# Minibinder substitutions against a Sphingomonas LprI-like protein

The target is the lysozyme inhibitor LprI-like N-terminal domain-containing protein from Sphingomonas.

Target sequence: MLILALALTLAGSPDLDRCLNTGEAAQGITPAMAACFGADHKRADGRLNRTYAATMKRLPSARRAALRTSQRAWIKQRDAACPLDQGDGVGTIERLNHPACLTKQTDRRTAWLARYR

Starting minibinder: GIHLELSRREKEVVRLALEAFRREFRRTGDALEAVVVAAQRALERLEELGKHDALAIVIQVHGRAIVERSRSDEEAARRVVRMLEELAA

Backbone model:
């Protein structure tokens, strides 16, 4: 159990780890850490876009409209899953939480798309 | 130290991570492994609370950096404990 949980470690991409260990982000300065998480989300969004384009290219034309509709619905689902207001009061951690949530949703979708037939 | 404002519940998460760090470090003497265990304990509690995982990521990444820069596991452990105590303050 513990080893299995450790195998699912939280470490984001190597770029996120490097960003958080560089400059003001390494000093724990909130705007710098937030920028690291924002940049990580931009990279995840790039991976999604490339995977979506590749998936569309390999699908029969009769199936492309359904995937296009699903992707538009997914964008709304992602935004609903990652609200800005967290309750319990809003701390500066929320500047990190929101882009981290978007990244997680985006990478989950990328994996789903890569296996979509 | 890490300059984040945390909710009361998130400070409780950090305190759980600190407890996990101390327990694992006592058991193994390995500060790096203790950081990983502490971050995973934080993640487990954040998931139970329906909260996002940025806090756990920051604990792990900064904790690992402290260990890499420290001259010994004992020095690393003191610094990691200080980081977690400051977050929970």
């Amino acid at each position: 159990m513990l080893i299995l949980a450790l195998a699912l470690t939280l470490a984001g991409s190597p770029d996120l780890d490097r960003c958080l260990n560089t400059g003001e982000a390494a000093q724990g300065i909130t705007p710098a850490m937030a920028a690291c998480f924002g940049a990580d989300h931009k990279r995840a969004d790039g991976r999604l876009n490339r995977t979506y384009a590749a998936t569309m290219k390999r699908l029969p034309s009769a199936r492309r409209a359904a995937l296009r509709t699903s992707q538009r619905a997914w964008i709304k689902q992602r935004d609903a899953a990652c609200p800005l207001d967290q309750g319990d009061g809003v701390g500066t951690i929320e500047r990190l939480n929101h882009p981290a949530c978007l990244t997680k949703q985006t990478d989950r979708r990328t994996a789903w798309l890569a296996r979509y037939r | 130290g890490i300059h984040l404002e945390l909710s009361r519940r998130e400070k409780e998460v950090v305190r759980l991570a600190l407890e996990a760090f101390r327990r694992e470090f006592r058991r193994t003497g390995d500060a790096l492994e203790a950081v990983v265990v502490a971050a995973q304990r934080a993640l487990e509690r954040l998931e139970e609370l329906g909260k996002h995982d940025a806090l756990a990521i920051v604990i792990q990444v900064h904790g690992r950096a402290i260990v890499e820069r420290s001259r010994s596991d004992e020095e690393a452990a003191r610094r990691v404990v200080r980081m977690l105590e400051e977050l929970a303050a």

All structures and outcomes here are computed rather than measured, so real binding may differ.

## A54->Q

Q: Does A54->Q make the binder stick better?

A: No, predicted binding is worse than for the parent, the best design so far. In helix 3, alanine fits against target F37, L96 and N97. Glutamine adds contact with target A100 and a hydrogen bond to N97, but its bulk may outweigh these gains.

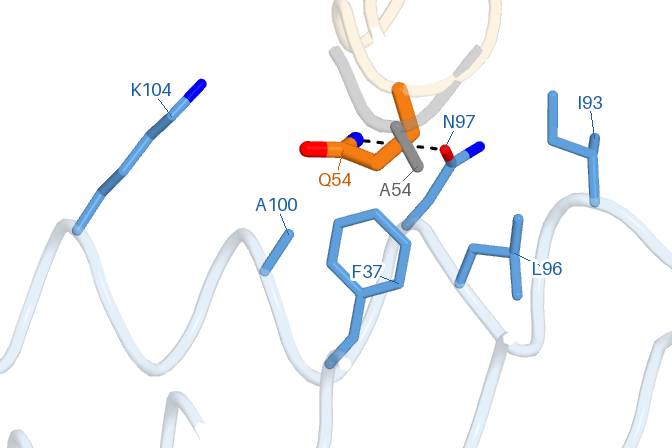
A54->Q near target F37, L96 and N97, with the old side chain gray, the new one orange and target residues blue. In every panel, a dashed line is a polar contact in that particular model; the discussion ignores those that don't recur across predictions.

## I2->V/L6->F/I57->R

Q: Would I2->V/L6->F/I57->R be a stronger or weaker candidate?

A: Weaker, the prediction suggests. In the binder's opening loop, V2 gains backbone bonds to target T30, and F6 still meets target I93. In helix 3, R57 trades target F37 for a salt bridge with D17. Losing hydrophobic contact may hurt, but no substitution is isolated.

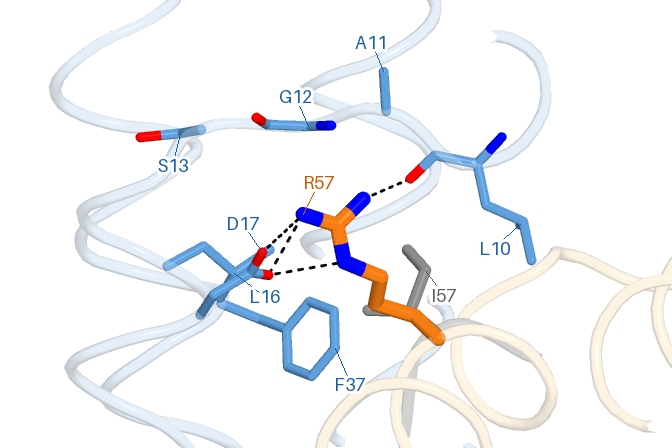
I57->R near target L10, G12, D17 and F37.

## L55->W

Q: What's the likely effect of L55->W?

A: A large predicted loss. This helix 3 tryptophan presses on target I93, which leucine only grazes, but binder L4 loses target L96 and binder E5 loses backbone pairing with target T92. The large ring probably crowds the opening loop.

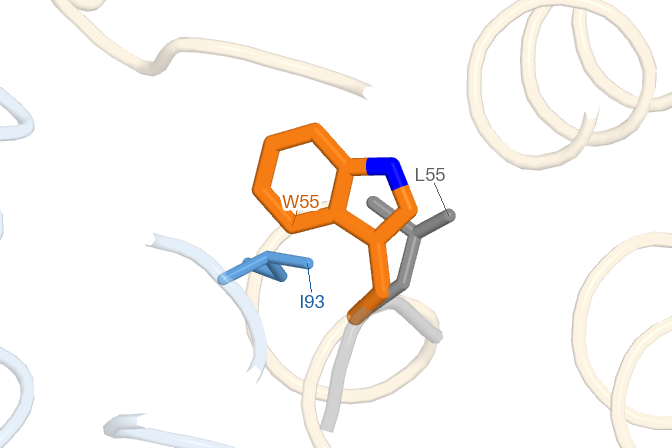
L55->W beside target I93.

## E44->L/A54->H/A56->M

Q: Is E44->L/A54->H/A56->M a help, a hindrance, or neither?

A: A major hindrance, as modelled. In the parent, E44 (helix 2) and A56 (helix 3) have little or no target contact, while A54 sits snugly. Histidine may not fit there, but this candidate's placement is too uncertain to interpret.

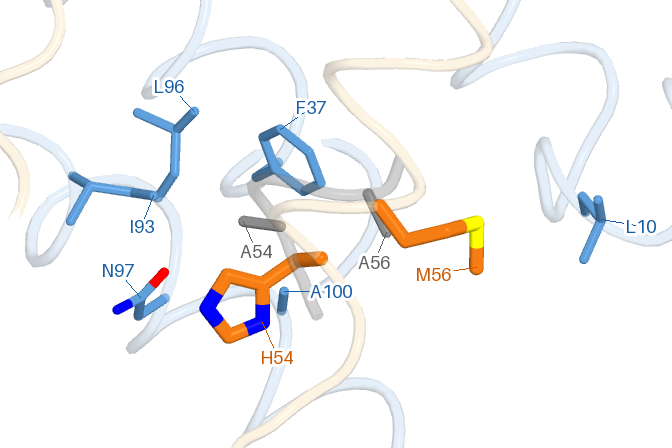
A54->H/A56->M with target F37, L96 and N97.

## A65->L

Q: Does A65->L improve the binder's hold?

A: Yes, predicted binding improves. Alanine in helix 3 hardly reaches target N21, whereas leucine rests against N21 and A26, plausibly extending the buried surface. Binder H62 also gains target A26. This candidate becomes the parent.

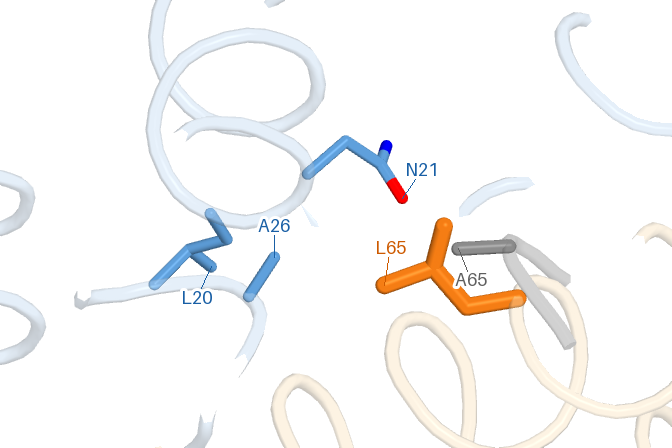
A65->L near target L20, N21 and A26.

## L43->F

Q: Would L43->F bind more strongly or more weakly?

A: More weakly, by prediction. Leucine in helix 2 touches target L10, while phenylalanine finds no stable partner. Binder I57 and Q60 also lose target L10, suggesting that the rigid ring suits this patch poorly.

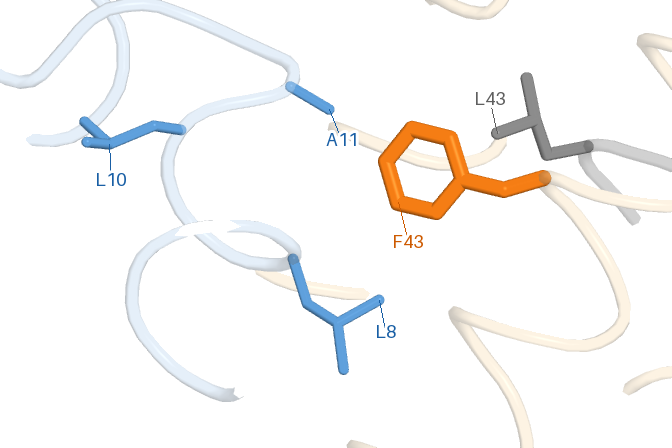
L43->F near target L8, L10 and A11.

## H52->S

Q: What is H52->S likely to do?

A: A gain in binding is expected. In the loop before helix 3, serine keeps histidine's contacts with target N97 and C101, adds A100 and hydrogen-bonds to N97. A small polar group seems to fit this target helix better. H52->S joins A65->L in the parent.

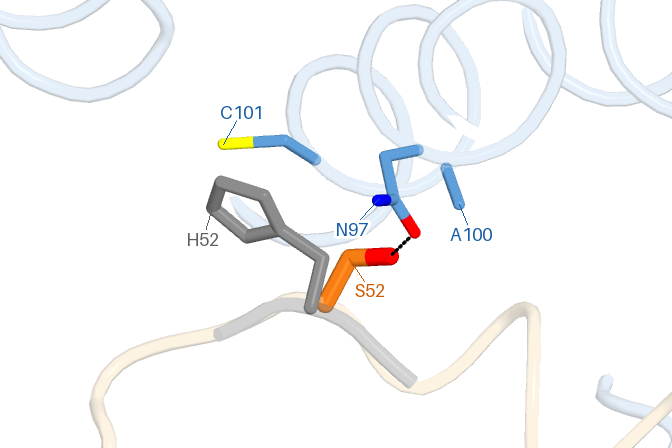
H52->S near target N97, A100 and C101.

## E68->R

Q: What's the verdict on E68->R: help, hindrance, or neither?

A: Neither, in the prediction. Glutamate at this helix 3 position has no steady partner and arginine only brushes target N21, so charge seems to matter little here. The parent keeps E68.

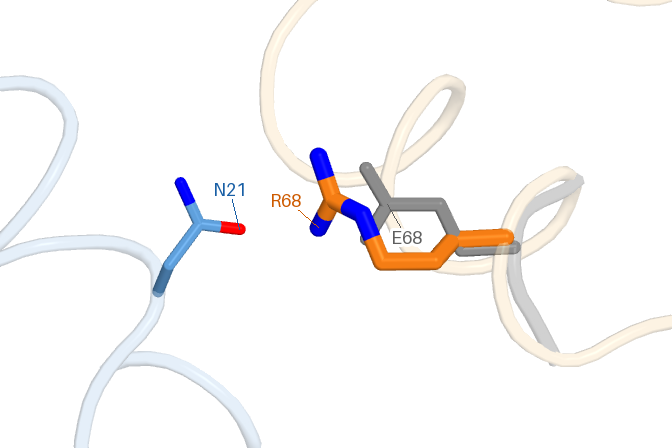
E68->R beside target N21.

## L4->F/E5->R/I57->Y

Q: Does L4->F/E5->R/I57->Y make the binder stick better?

A: No, predicted binding is far worse. In the opening loop, F4 gains target T30 but loses L96, and R5 loses backbone pairing with target I93. Binder Y57 adds a hydrogen bond to target D17. The loosened loop may contribute, though the substitutions act together.

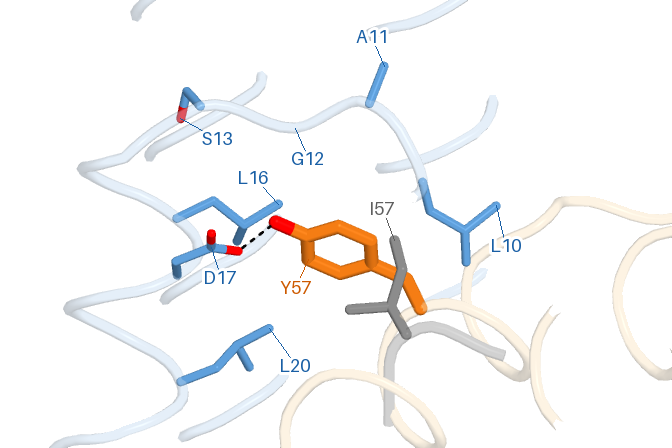
I57->Y near target L10, L16, D17 and L20.

## L55->E/R64->M/L65->S

Q: Would L55->E/R64->M/L65->S be a stronger or weaker candidate?

A: Much weaker, as computed. Along helix 3, E55 puts a charge against hydrophobic target I93, M64 swaps a salt bridge with target D17 for contact with A7, and S65 hydrogen-bonds to target N21 but loses A26. Any of these could be costly.

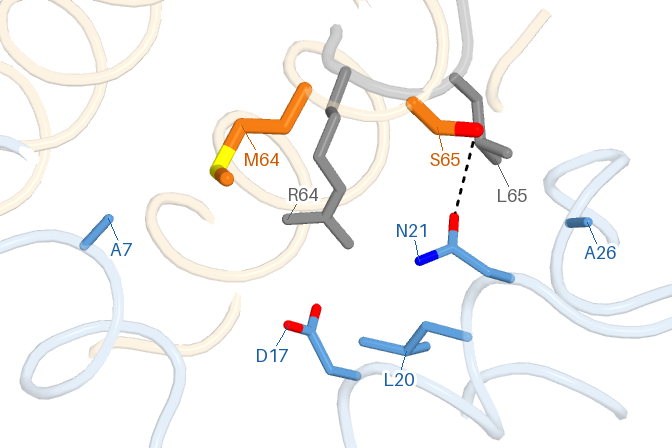
R64->M/L65->S near target A7, D17, N21 and A26.

## A39->L/S52->H/H62->E

Q: What's the likely effect of A39->L/S52->H/H62->E?

A: A large predicted loss, with the binder shifting position. Binder H52 gives up serine's hydrogen bond to target N97, and E62 in helix 3 loses histidine's bond to the target A25 backbone. L39 in helix 2 makes no lasting contact. Undoing H52->S probably explains part of the drop.

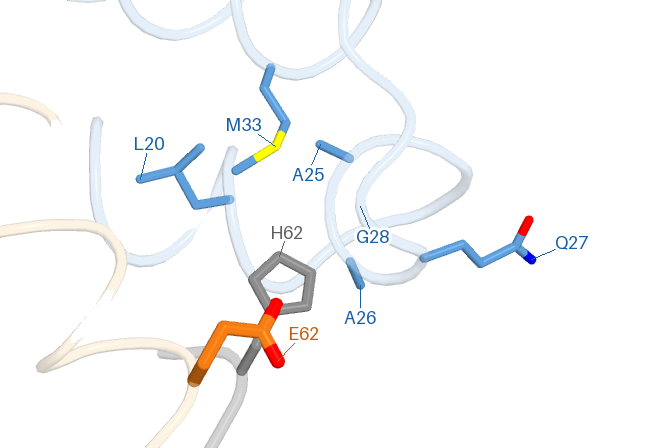
H62->E near target L20, A25 and A26.

## L4->M/L6->A/L43->M

Q: Does L4->M/L6->A/L43->M help, hinder, or do neither?

A: It greatly hinders predicted binding. Binder M4 loses target L96, and binder A6 scarcely reaches target I93, while M43 retains target L10. New backbone bonds form along the opening loop, but apparently cannot replace its leucines' hydrophobic contacts.

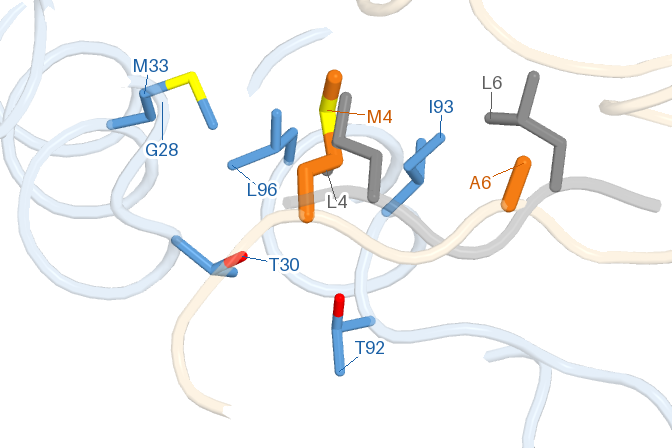
L4->M/L6->A near target M33, I93 and L96.

## H62->W

Q: Does H62->W tighten binding?

A: No, predicted binding stays roughly level. Histidine bonds to the target A25 backbone and touches A26; tryptophan bonds to the target L20 backbone and lies against G28 and M33. The exchange seems even, and the parent keeps H62.

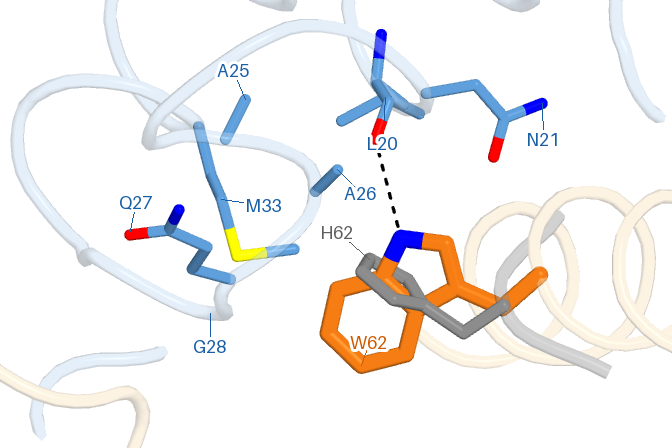
H62->W near target L20, A25, G28 and M33.

## I2->Y/S52->A/A54->V

Q: Would I2->Y/S52->A/A54->V be stronger or weaker?

A: Weaker, by prediction. Binder Y2 settles on target G28 and V54 adds target I93, but A52 cannot make serine's hydrogen bond to target N97. The missing hydroxyl or the extra bulk at 54 may be responsible.

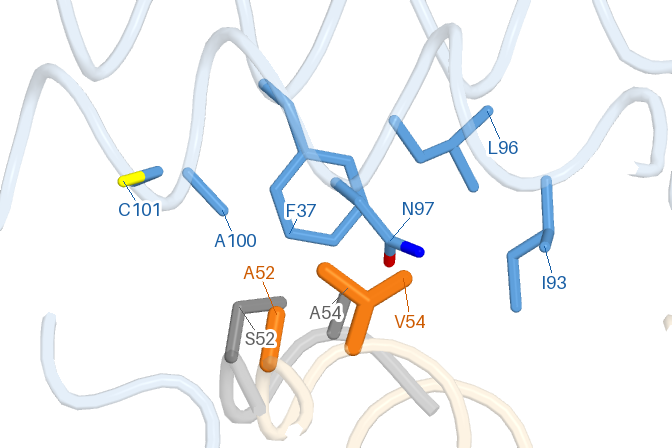
S52->A/A54->V near target F37, I93, L96 and N97.

## I57->Y

Q: What is I57->Y likely to do alone?

A: A loss in binding is expected. Tyrosine keeps target A11, L16 and F37 and gains G12 and L20, but loses L10. The contacts give no clear explanation; compact, nonpolar isoleucine may simply fit better.

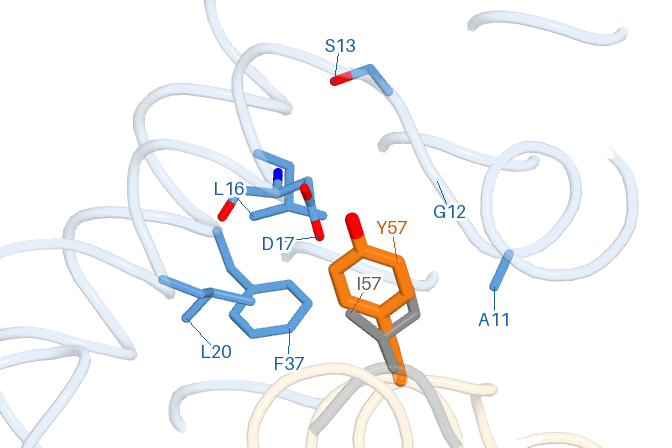
I57->Y near target A11, L16, L20 and F37.

## E5->S

Q: Is E5->S a help, a hindrance, or neither?

A: Neither, as modelled. Serine replaces glutamate's packing against target G91 and T92 with extra hydrogen bonds to T92. Backbone pairing with target T92 and I93 survives, and probably matters more than the side chain. The parent keeps E5.

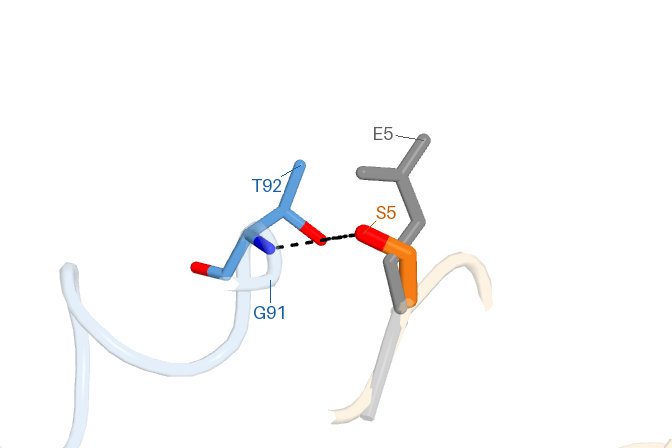
E5->S beside target G91 and T92.

## V36->D/L65->R/E68->R

Q: Does V36->D/L65->R/E68->R make the binder stick better?

A: Yes, predicted binding improves, and all three are kept. D36 in helix 2 now grazes target L8, R65 retains target A26, and R68 skims target N21. Binder E10 gains target I93 and binder Q60 gains target L8 and T9, although R64 loses its salt bridge to target D17. E68->R alone changes little, but the source of the gain is unresolved.

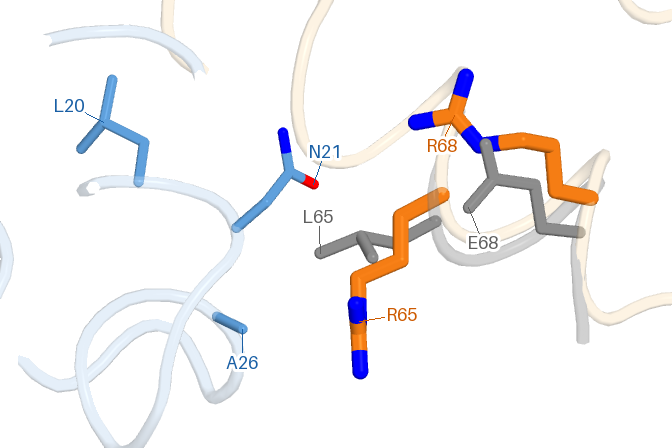
L65->R/E68->R near target L20, N21 and A26.

## V36->D/H52->S/A65->R/E68->R

The best design overall carries these substitutions and is predicted to bind far better than the start.

Its sequence: GIHLELSRREKEVVRLALEAFRREFRRTGDALEAVDVAAQRALERLEELGKSDALAIVIQVHGRRIVRRSRSDEEAARRVVRMLEELAA

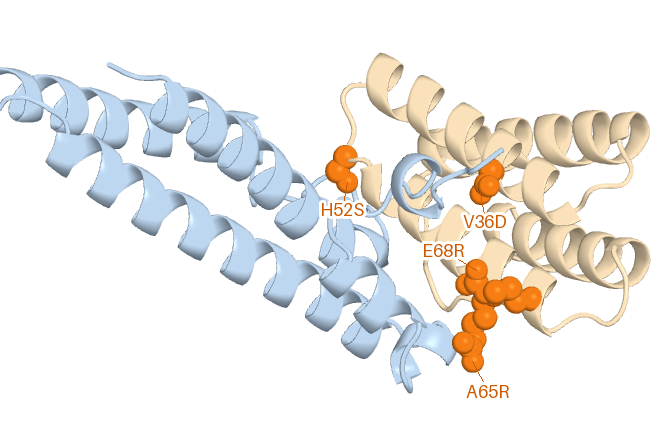
The whole final complex, with the target pale blue, the binder pale orange and side chains that differ from the start as orange spheres.

## What this target wants

The predictions favor an opening loop whose backbone pairs with target G28, T92 and I93, with binder L4 and L6 covering the hydrophobic patch around I93. Position 5 accepts glutamate or serine.

In and beside helix 3, they favor a small hydrogen-bonding residue at 52 facing target N97, alanine at 54, and aliphatic side chains at 55, 57, 58 and 61 against target I93, F37 and L20. Leucine at 43 suits target L10, while polar Q60 and R64 on the binder bond to the target's L8 to L10 stretch. Position 62 accepts histidine or tryptophan, and 65 appears to prefer a side chain long enough to reach target A26.

They disfavor aromatic replacements at 43, 55 and 57, extra bulk at 54, and combinations that loosen the opening loop or remove the hydroxyl at 52, even when new contacts appear elsewhere.